A cysteine sits on a strand of the bacterial UPF0102 protein SAMN05421760_11452, beside a helix bearing both arginines and hydrophobic side chains. This surface is the site for an antibody Fv.

Target: MDRQTRGKDAEQKAWHWLIQQGLKPVTRNYLCKLGEVDLILIDNNILVFTEVRYRADKRYGGAANSVTISKQRKIIRAAQHFLMTHPDFQQHNCRFDVIAFETPSEENKPIWYKDAFRL

Starting design: VH: EVQLVQSGAEVKKPGESLKISCKGSGYAFNTGGIGWVRQMPGKGLEWMGIIDLGYLDTRYSPSFQGQVTISADKSITTAYLQWSSLKASDTAMYYCARSFLGQILPYWGQGTLVTVSS VL: DIVMTQTPLSSPVTLGQPASISCRSSQSLEDEDGIASLSWLQQRPGQPPRLLIYDVEARASGVPDRFSGSGAGTDFTLKISRVEAEDVGVYYCMQTTFFPSTFGGGTKVEIK

Computed backbone of the complex, before any changes:
């Protein structure tokens, strides 16, 4: 399976897994000029912007640490764009999470890093 | 909808303390910020500083560092701007503005006029 | 601090004619990802400021399409394609790319 296919598979797995954890779906693959957010969901009235990582490089401290400062800024900018264009969601507190699939051979059970980075 | 309602106008004498407020509504308070902007009579806008409402971290523009205190009470969704000792040069209109993730100011309070004179 | 210089200071304009406001920064407003965080605000007489444009060219909710923003680097422009009576006021650019955030000095738009 090529890299793009593994990435899309991981996003779909994370999406369904988070719904199974009780989160309400909002949208996925939100894109604007300034960045992208993989998954957007609501967790107990908190609007959650989620980055999905597959096969994180463990030399750099795992999946949460593999989200570079530059990538974090792009996710934050896309989240800002989403809030500015979707006023109904502006009343939610916000959080940035990472869903990580650490190895290709493991079970379909990711690691969920809540509140993995901040502004 | 998000709204910012500021406390009423104040008439004070030099040396007095003052704390003005900016109450937000609409539940968008704990992951954004409230910035404060001064507008002296007949002048433009000046950025004073901002408080992040998630961590209550405050950052001041250098010319306002040590001159005012910015604070917040998350439980009542209210930000504050306060002086320990007012000067006549503090006479101005003061606006609060809602920051989304620290960069954009889509919502503004109505302003609080502070007049400091003997 | 980044100095933001606006021109003109005053822009008297005939109703229905265009207006153009310039904002120049003392250094590039593009961060290490090439993104400029520049906003335009409108302040009508006796009112608080109102966000018109964010991220150089994006219109805020409820802002008519006669307002447009453009620019890069150190040079940014707000254009009003057809000035209406409700557009009277002072317009400010604001940069938030670098701390501390700074405003331009303002441009007064008025009907002549």
């Amino acid at each position: 399976m090529d890299r793009q296919t593994r990435g899309k598979d991981a996003e779909q797995k994370a999406w369904h897994w988070l719904i199974q954890q009780g989160l309400k779906p909002v949208t996925r693959n939100y894109l604007c000029k300034l960045g992208e957010v993989d998954l957007i969901l609501i967790d107990n009235n908190i609007l959650v912007f989620t980055e999905v990582r597959y096969r994180a490089d463990k030399r750099y401290g795992g999946a949460a640490n593999s989200v570079t400062i530059s990538k974090q800024r792009k996710i934050i900018r896309a989240a800002q764009h989403f809030l500015m264009t979707h006023p109904d969601f502006q009343q939610h507190n916000c959080r940035f999470d990472v869903i990580a699939f650490e190895t290709p051979s493991e079970e379909n059970k990711p690691i969920w890093y809540k509140d993995a980075f901040r502004l | 909808e998000v709204q910012l309602v500021q406390s009423g106008a104040e008439v004070k004498k030099p040396g007095e303390s003052l704390k003005i407020s900016c109450k937000g509504s609409g539940y968008a308070f704990n992951t954004g910020g409230i910035g404060w902007v001064r507008q002296m009579p007949g002048k433009g806008l000046e950025w004073m500083g901002i408080i992040d409402l998630g961590y209550l971290d405050t950052r001041y523009s250098p010319s306002f560092q040590g001159q005012v205190t910015i604070s917040a009470d998350k439980s009542i969704t209210t930000a504050y701007l306060q002086w320990s000792s007012l000067k006549a040069s503090d006479t101005a209109m003061y606006y609060c503005a809602r920051s989304f993730l620290g960069q954009i100011l889509p919502y503004w309070g109505q302003g609080t006029l502070v007049t400091v004179s003997s | 601090d980044i100095v933001m210089t606006q021109t003109p200071l005053s822009s008297p304009v005939t109703l229905g004619q265009p207006a153009s406001i310039s904002c120049r920064s003392s250094q590039s407003l593009e961060d290490e990802d090439g993104i400029a965080s520049l906003s335009w605000l409108q302040q009508r007489p006796g009112q608080p400021p109102r966000l018109l444009i964010y991220d150089v060219e994006a219109r805020a909710s409820g802002v008519p399409d006669r307002f447009s923003g453009s620019g890069a680097g150190t040079d940014f422009t707000l254009k009003i394609s057809r000035v209406e009576a409700e557009d009277v006021g002072v317009y400010y650019c604001m940069q938030t790319t670098f701390f501390p955030s700074t405003f331009g000095g303002g441009t007064k738009v008025e009907i002549k």

Binder residues carry VH or VL, all others belong to the target, and numbering is sequential along each chain. At the start, CDR-H1 lies along Q91, N93 and C94, CDR-H3 covers the helix around Q80 and M84, and acidic CDR-L1 faces R73 and R77. All structures and binding changes here are computed predictions, not measurements.

## Design 1: VH position 28

VH A28G is predicted to perform better against the target than the starting design. The alanine rests against Q91, whereas the glycine makes backbone-to-backbone hydrogen bonds with Q90 and Q91. VH F29 and VH N30 also gain bonds to N93 and C94, respectively, so removing the methyl probably lets the loop settle closer. This becomes the current lead.

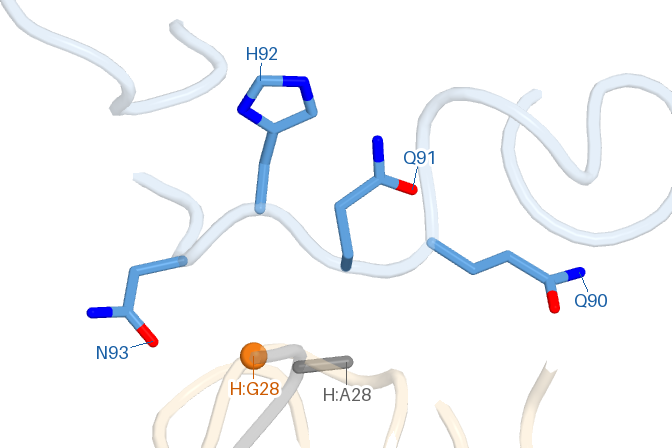
VH A28G beside Q90 to N93, with the old side chain gray, the new one orange and target residues blue. Only one of the repeated predictions is pictured each time, with dashes for its possible hydrogen bonds; the text follows the consensus of the predictions, so the two can differ.

## Design 2: VL position 35

With VL I35V, modelled recognition is essentially intact. Both side chains touch L34 and R77, so isoleucine's extra carbon seems dispensable. The lead stays as it is.

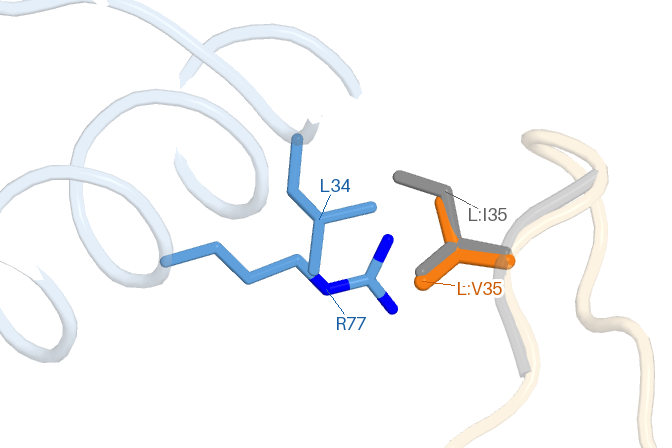
VL I35V with L34 and R77.

## Design 3: Across CDR-H3

VH F100R+L101I+I104N+Y107T is expected to bind far more weakly than the current lead. The original residues cover Q80, M84 and Q90, with VH L101 reaching A79, L83, F96 and L119. The variant cannot be placed reliably. Polar replacements plausibly suit this greasy patch poorly, but no single mutation can be blamed.

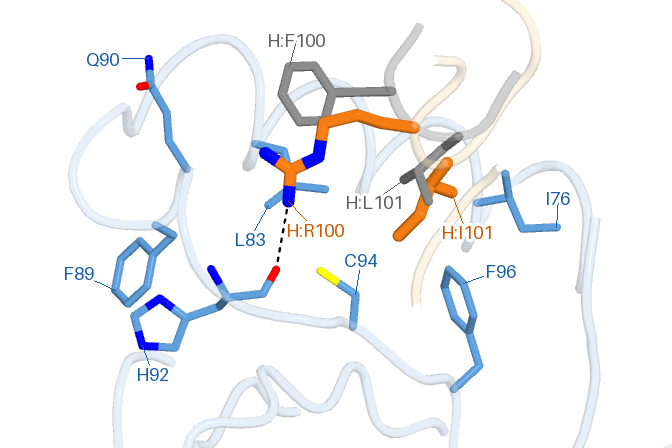
VH L101I and F100R near I76, L83, Q90 and F96.

## Design 4: VH position 29

The prediction for VH F29Y is no real change. The side chain's contact with N93 goes while the backbone hydrogen bond stays, suggesting that the main chain matters more here.

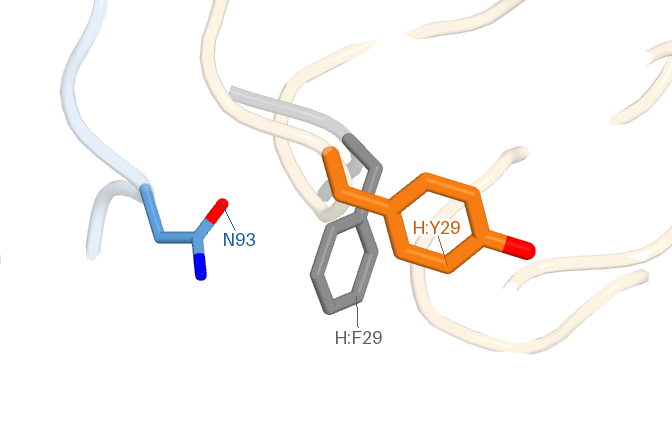
VH F29Y beside N93.

## Design 5: H1, H2 and L1

VH G28A+G54Y with VL I35V performs worse than the current lead in the model. VH Y54 adds a hydrogen bond to R118, and VL V35 keeps the same neighbours. However, VH A28 lies against H92 and N93, and CDR-H1 loses backbone bonds to Q90, Q91 and N93, consistent with undoing design 1.

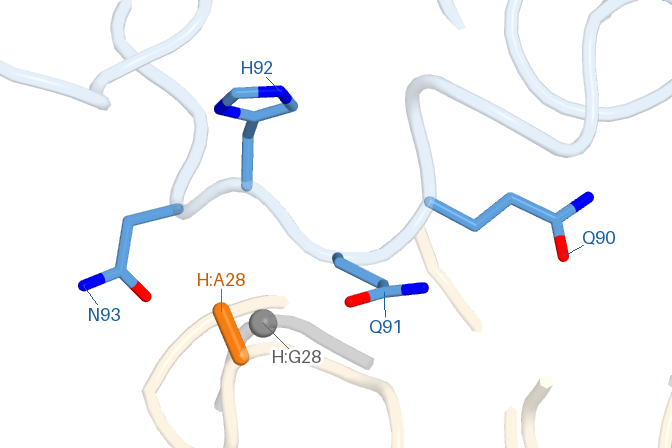
VH G28A alongside Q90 to N93.

## Design 6: H1, H2 and L2

With VH G26L+N30I+D57Y and VL E57D, predicted recognition is poorer. VH N30 hydrogen bonds to N93 and the C94 backbone, while isoleucine only grazes N93, and neighbouring backbone bonds disappear too. VH L26 and VH Y57 find no stable partner, and VL D57 keeps the K33 salt bridge. A loosened CDR-H1 is the likely cost, whichever mutation causes it.

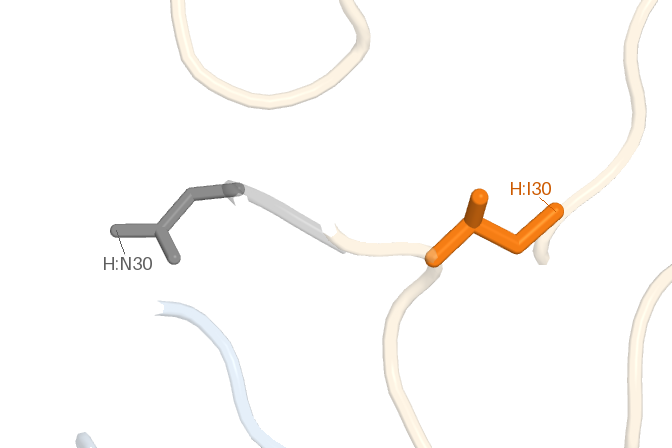
VH N30I, with the old binder laid onto the new pose.

## Design 7: The VH loops and L1

VH G28A+Y55D+F100L with VL I35V is expected to bind about as well as the current lead. CDR-H1 again loses backbone bonds, and VH D55 leaves R118. Meanwhile VH L100 touches L83 and M84 as well as Q90, and the VH G102 backbone bonds to Q80. These shifts may cancel, and none of the mutations is kept.

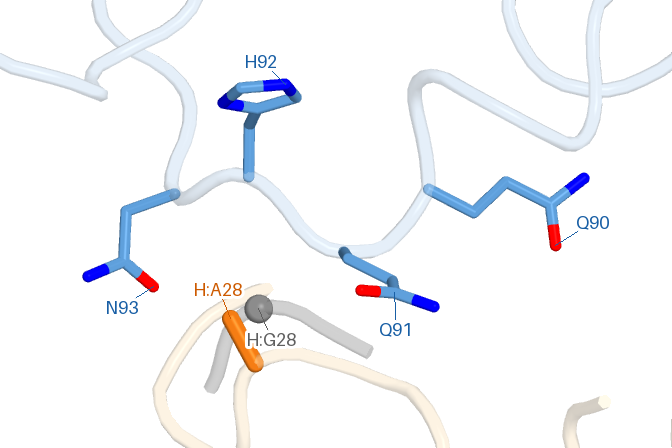
VH G28A with Q90, Q91, H92 and N93.

## Design 8: VH position 104

The computed result for VH I104L is a loss. Either isomer sits against Q80 and M84, although VH F29 and VH T31 lose their packing against N93. Side-chain shape may matter, but the local contacts do not explain the result.

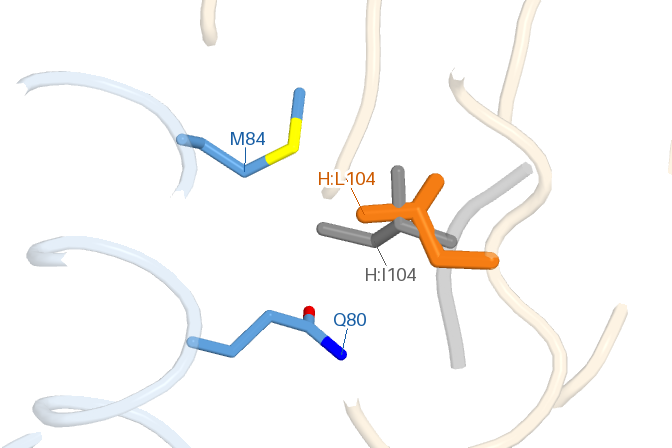
VH I104L with Q80 and M84.

## Design 9: H2, H3 and L2

VH D52N+F100Y+P106L with VL D55K is predicted to perform far worse than the current lead. In the lead, VH F100 meets Q90, VH P106 meets M84 and VL D55 meets L34. The variant has no trustworthy pose, so a reshaped CDR-H3 or repulsion between the new lysine and this basic surface remains conjecture.

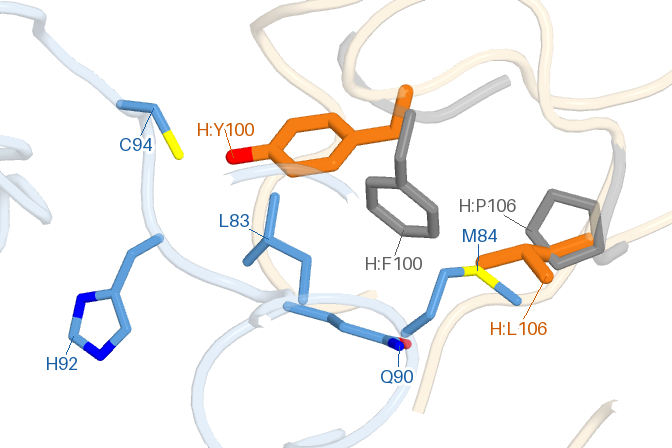
VH F100Y and P106L laid onto the earlier design's pose, near L83, M84 and Q90.

## Design 10: H1, L1 and the VL framework

With VH G32R and VL I35K+Y54L, modelled recognition is far poorer. The lead's VL I35 touches L34 and R77, and VL Y54 touches M84, while VH G32 has no steady partner. The new arrangement is too uncertain to read, though lysine near R77 would plausibly be repelled.

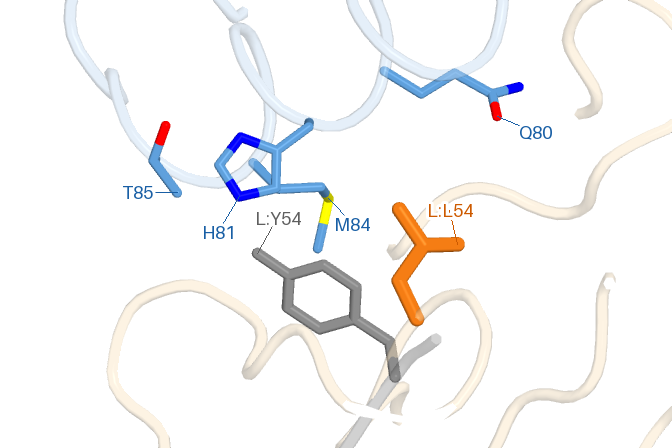
VL Y54L near Q80, H81, M84 and T85.

## Design 11: VH position 55

VH Y55F is a weaker predicted binder than the current lead. Both rings lie against R118. Elsewhere, packing is lost at N93 and gained at R73, which leaves the cost of removing the hydroxyl unexplained.

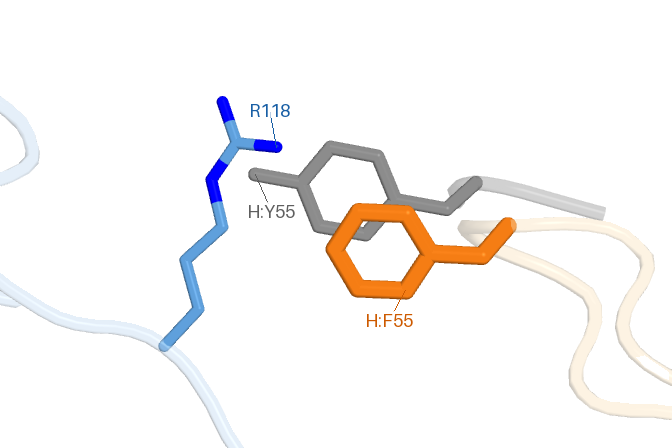
VH Y55F beside R118.

## Design 12: H1 and L1

The prediction for VH F29Y+T31W with VL E32D+D33Y is a loss. VH Y29 keeps its backbone bond. Tryptophan reaches beyond threonine's N93 and C94 contacts to L83 and Q90, perhaps crowding VH L101, which leaves A79, L83 and F96. Both mutated VL positions also lose their salt bridges to R73, so either region could be responsible.

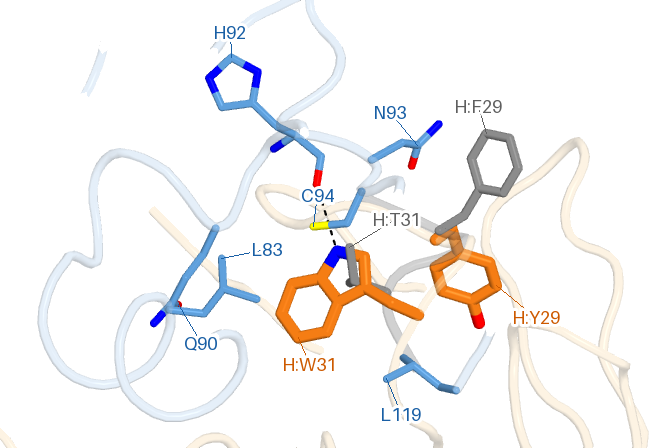
VH T31W and F29Y near L83, Q90, N93 and C94.

## Design 13: VH position 100

VH F100H performs worse than the current lead in the model. Histidine keeps the Q90 contact and touches L83, but the backbone bond to Q80 goes, as does the bond from VH G28 to Q90. A more polar ring probably suits this hydrophobic edge less well.

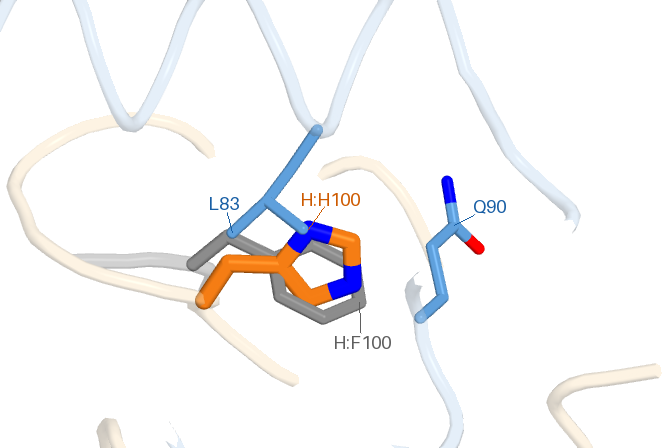
VH F100H with L83 and Q90.

## Design 14: H1, H3 and L1

With VH G28A+G102L and VL I35V, predicted recognition is better. VH G102 only brushes Q80 and L119, whereas leucine nestles against I76, R77 and Q80 and bonds to Q80 through its backbone. VH A28 again trades backbone bonds for contact with H92 and N93. Since that reverses an earlier gain and the valine alone is neutral, the leucine is the likely contributor, though untested alone. All three mutations enter the current lead.

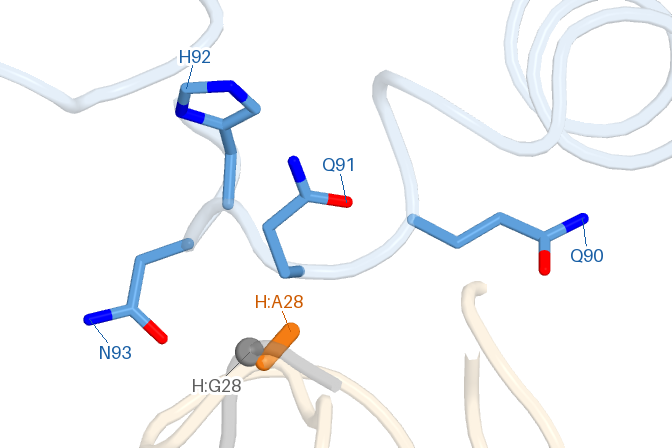
VH G28A next to Q90 to N93.

## Design 15: VL position 31

VL D31Y is expected to bind far more weakly than the current lead. Aspartate forms a salt bridge with R77, while tyrosine makes no lasting contact. R77 finds other partners, including VL D55, but VL D33 loses S70 and VH I104 loses M84. The original charge pair appears to hold the wider interface in register.

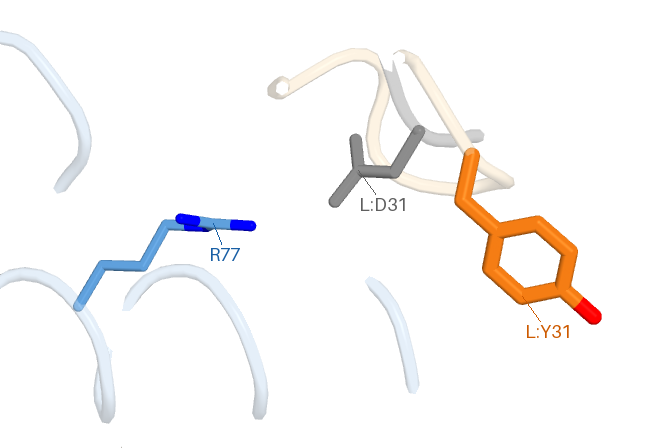
VL D31Y with R77.

## Design 16: H1 and H2

The computed result for VH A28G+F29L+T31Y+Y55D is a gain. VH G28 regains its backbone bond to Q90, and VH L29 keeps the one to N93. VH Y31 gives up threonine's hydrogen bond to C94 but spreads across C94, F96 and L119, while VH N30 now bonds to the C94 backbone. VH D55 lets go of R118. A better seated CDR-H1 probably outweighs that loss, though individual shares are unknown. All four mutations are kept.

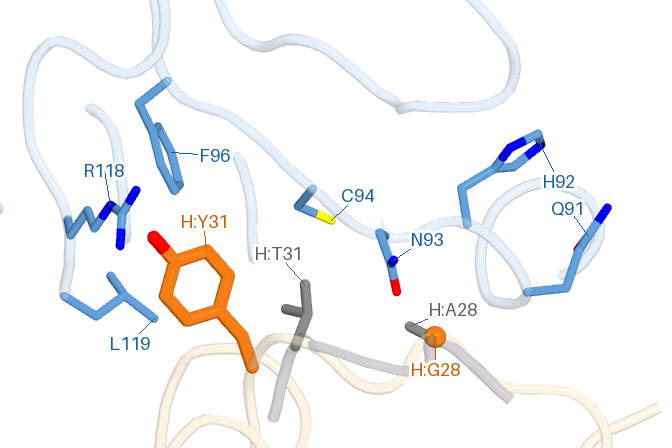
VH T31Y and A28G near Q91, N93, C94, F96 and L119.

## What the predictions favor

Design 16 is the best overall and is predicted to bind far better than the start. It carries VH A28G+F29L+T31Y+Y55D+G102L and VL I35V.

Final design: VH: EVQLVQSGAEVKKPGESLKISCKGSGYGLNYGGIGWVRQMPGKGLEWMGIIDLGDLDTRYSPSFQGQVTISADKSITTAYLQWSSLKASDTAMYYCARSFLLQILPYWGQGTLVTVSS VL: DIVMTQTPLSSPVTLGQPASISCRSSQSLEDEDGVASLSWLQQRPGQPPRLLIYDVEARASGVPDRFSGSGAGTDFTLKISRVEAEDVGVYYCMQTTFFPSTFGGGTKVEIK

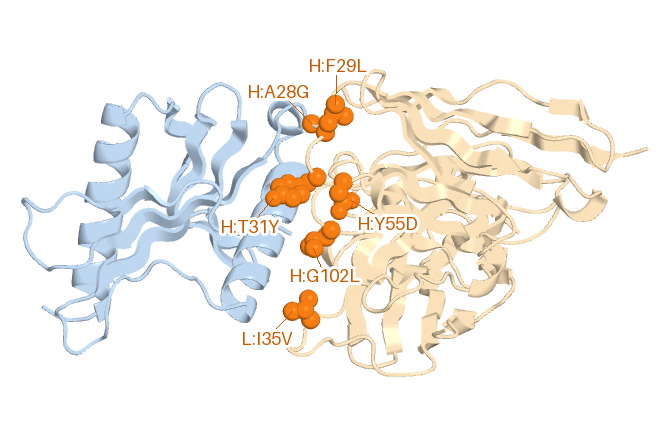
The final complex, with the target pale blue, the binder pale orange and side chains that differ from the start as orange spheres.

Along Q90 to C94, the predictions favor a CDR-H1 that can hydrogen bond through its backbone, with glycine at VH 28 and asparagine retained at VH 30. VH 29 seems tolerant, and tyrosine at VH 31, tested only in combination, reaches F96 and L119.

Over the helix, they favor a hydrophobic CDR-H3: phenylalanine or perhaps leucine at VH 100, leucines at VH 101 and 102, and isoleucine rather than leucine at VH 104. Opposite R73 and R77 they favor acids at VL 31 to 33, most clearly VL D31, with valine or isoleucine at VL 35. Contact with R118 appears optional.

The changes to avoid are histidine at VH 100, phenylalanine at VH 55 and loss of the VL D31 salt bridge. Added positive charge also looks unfavorable, although that evidence comes only from combined mutations.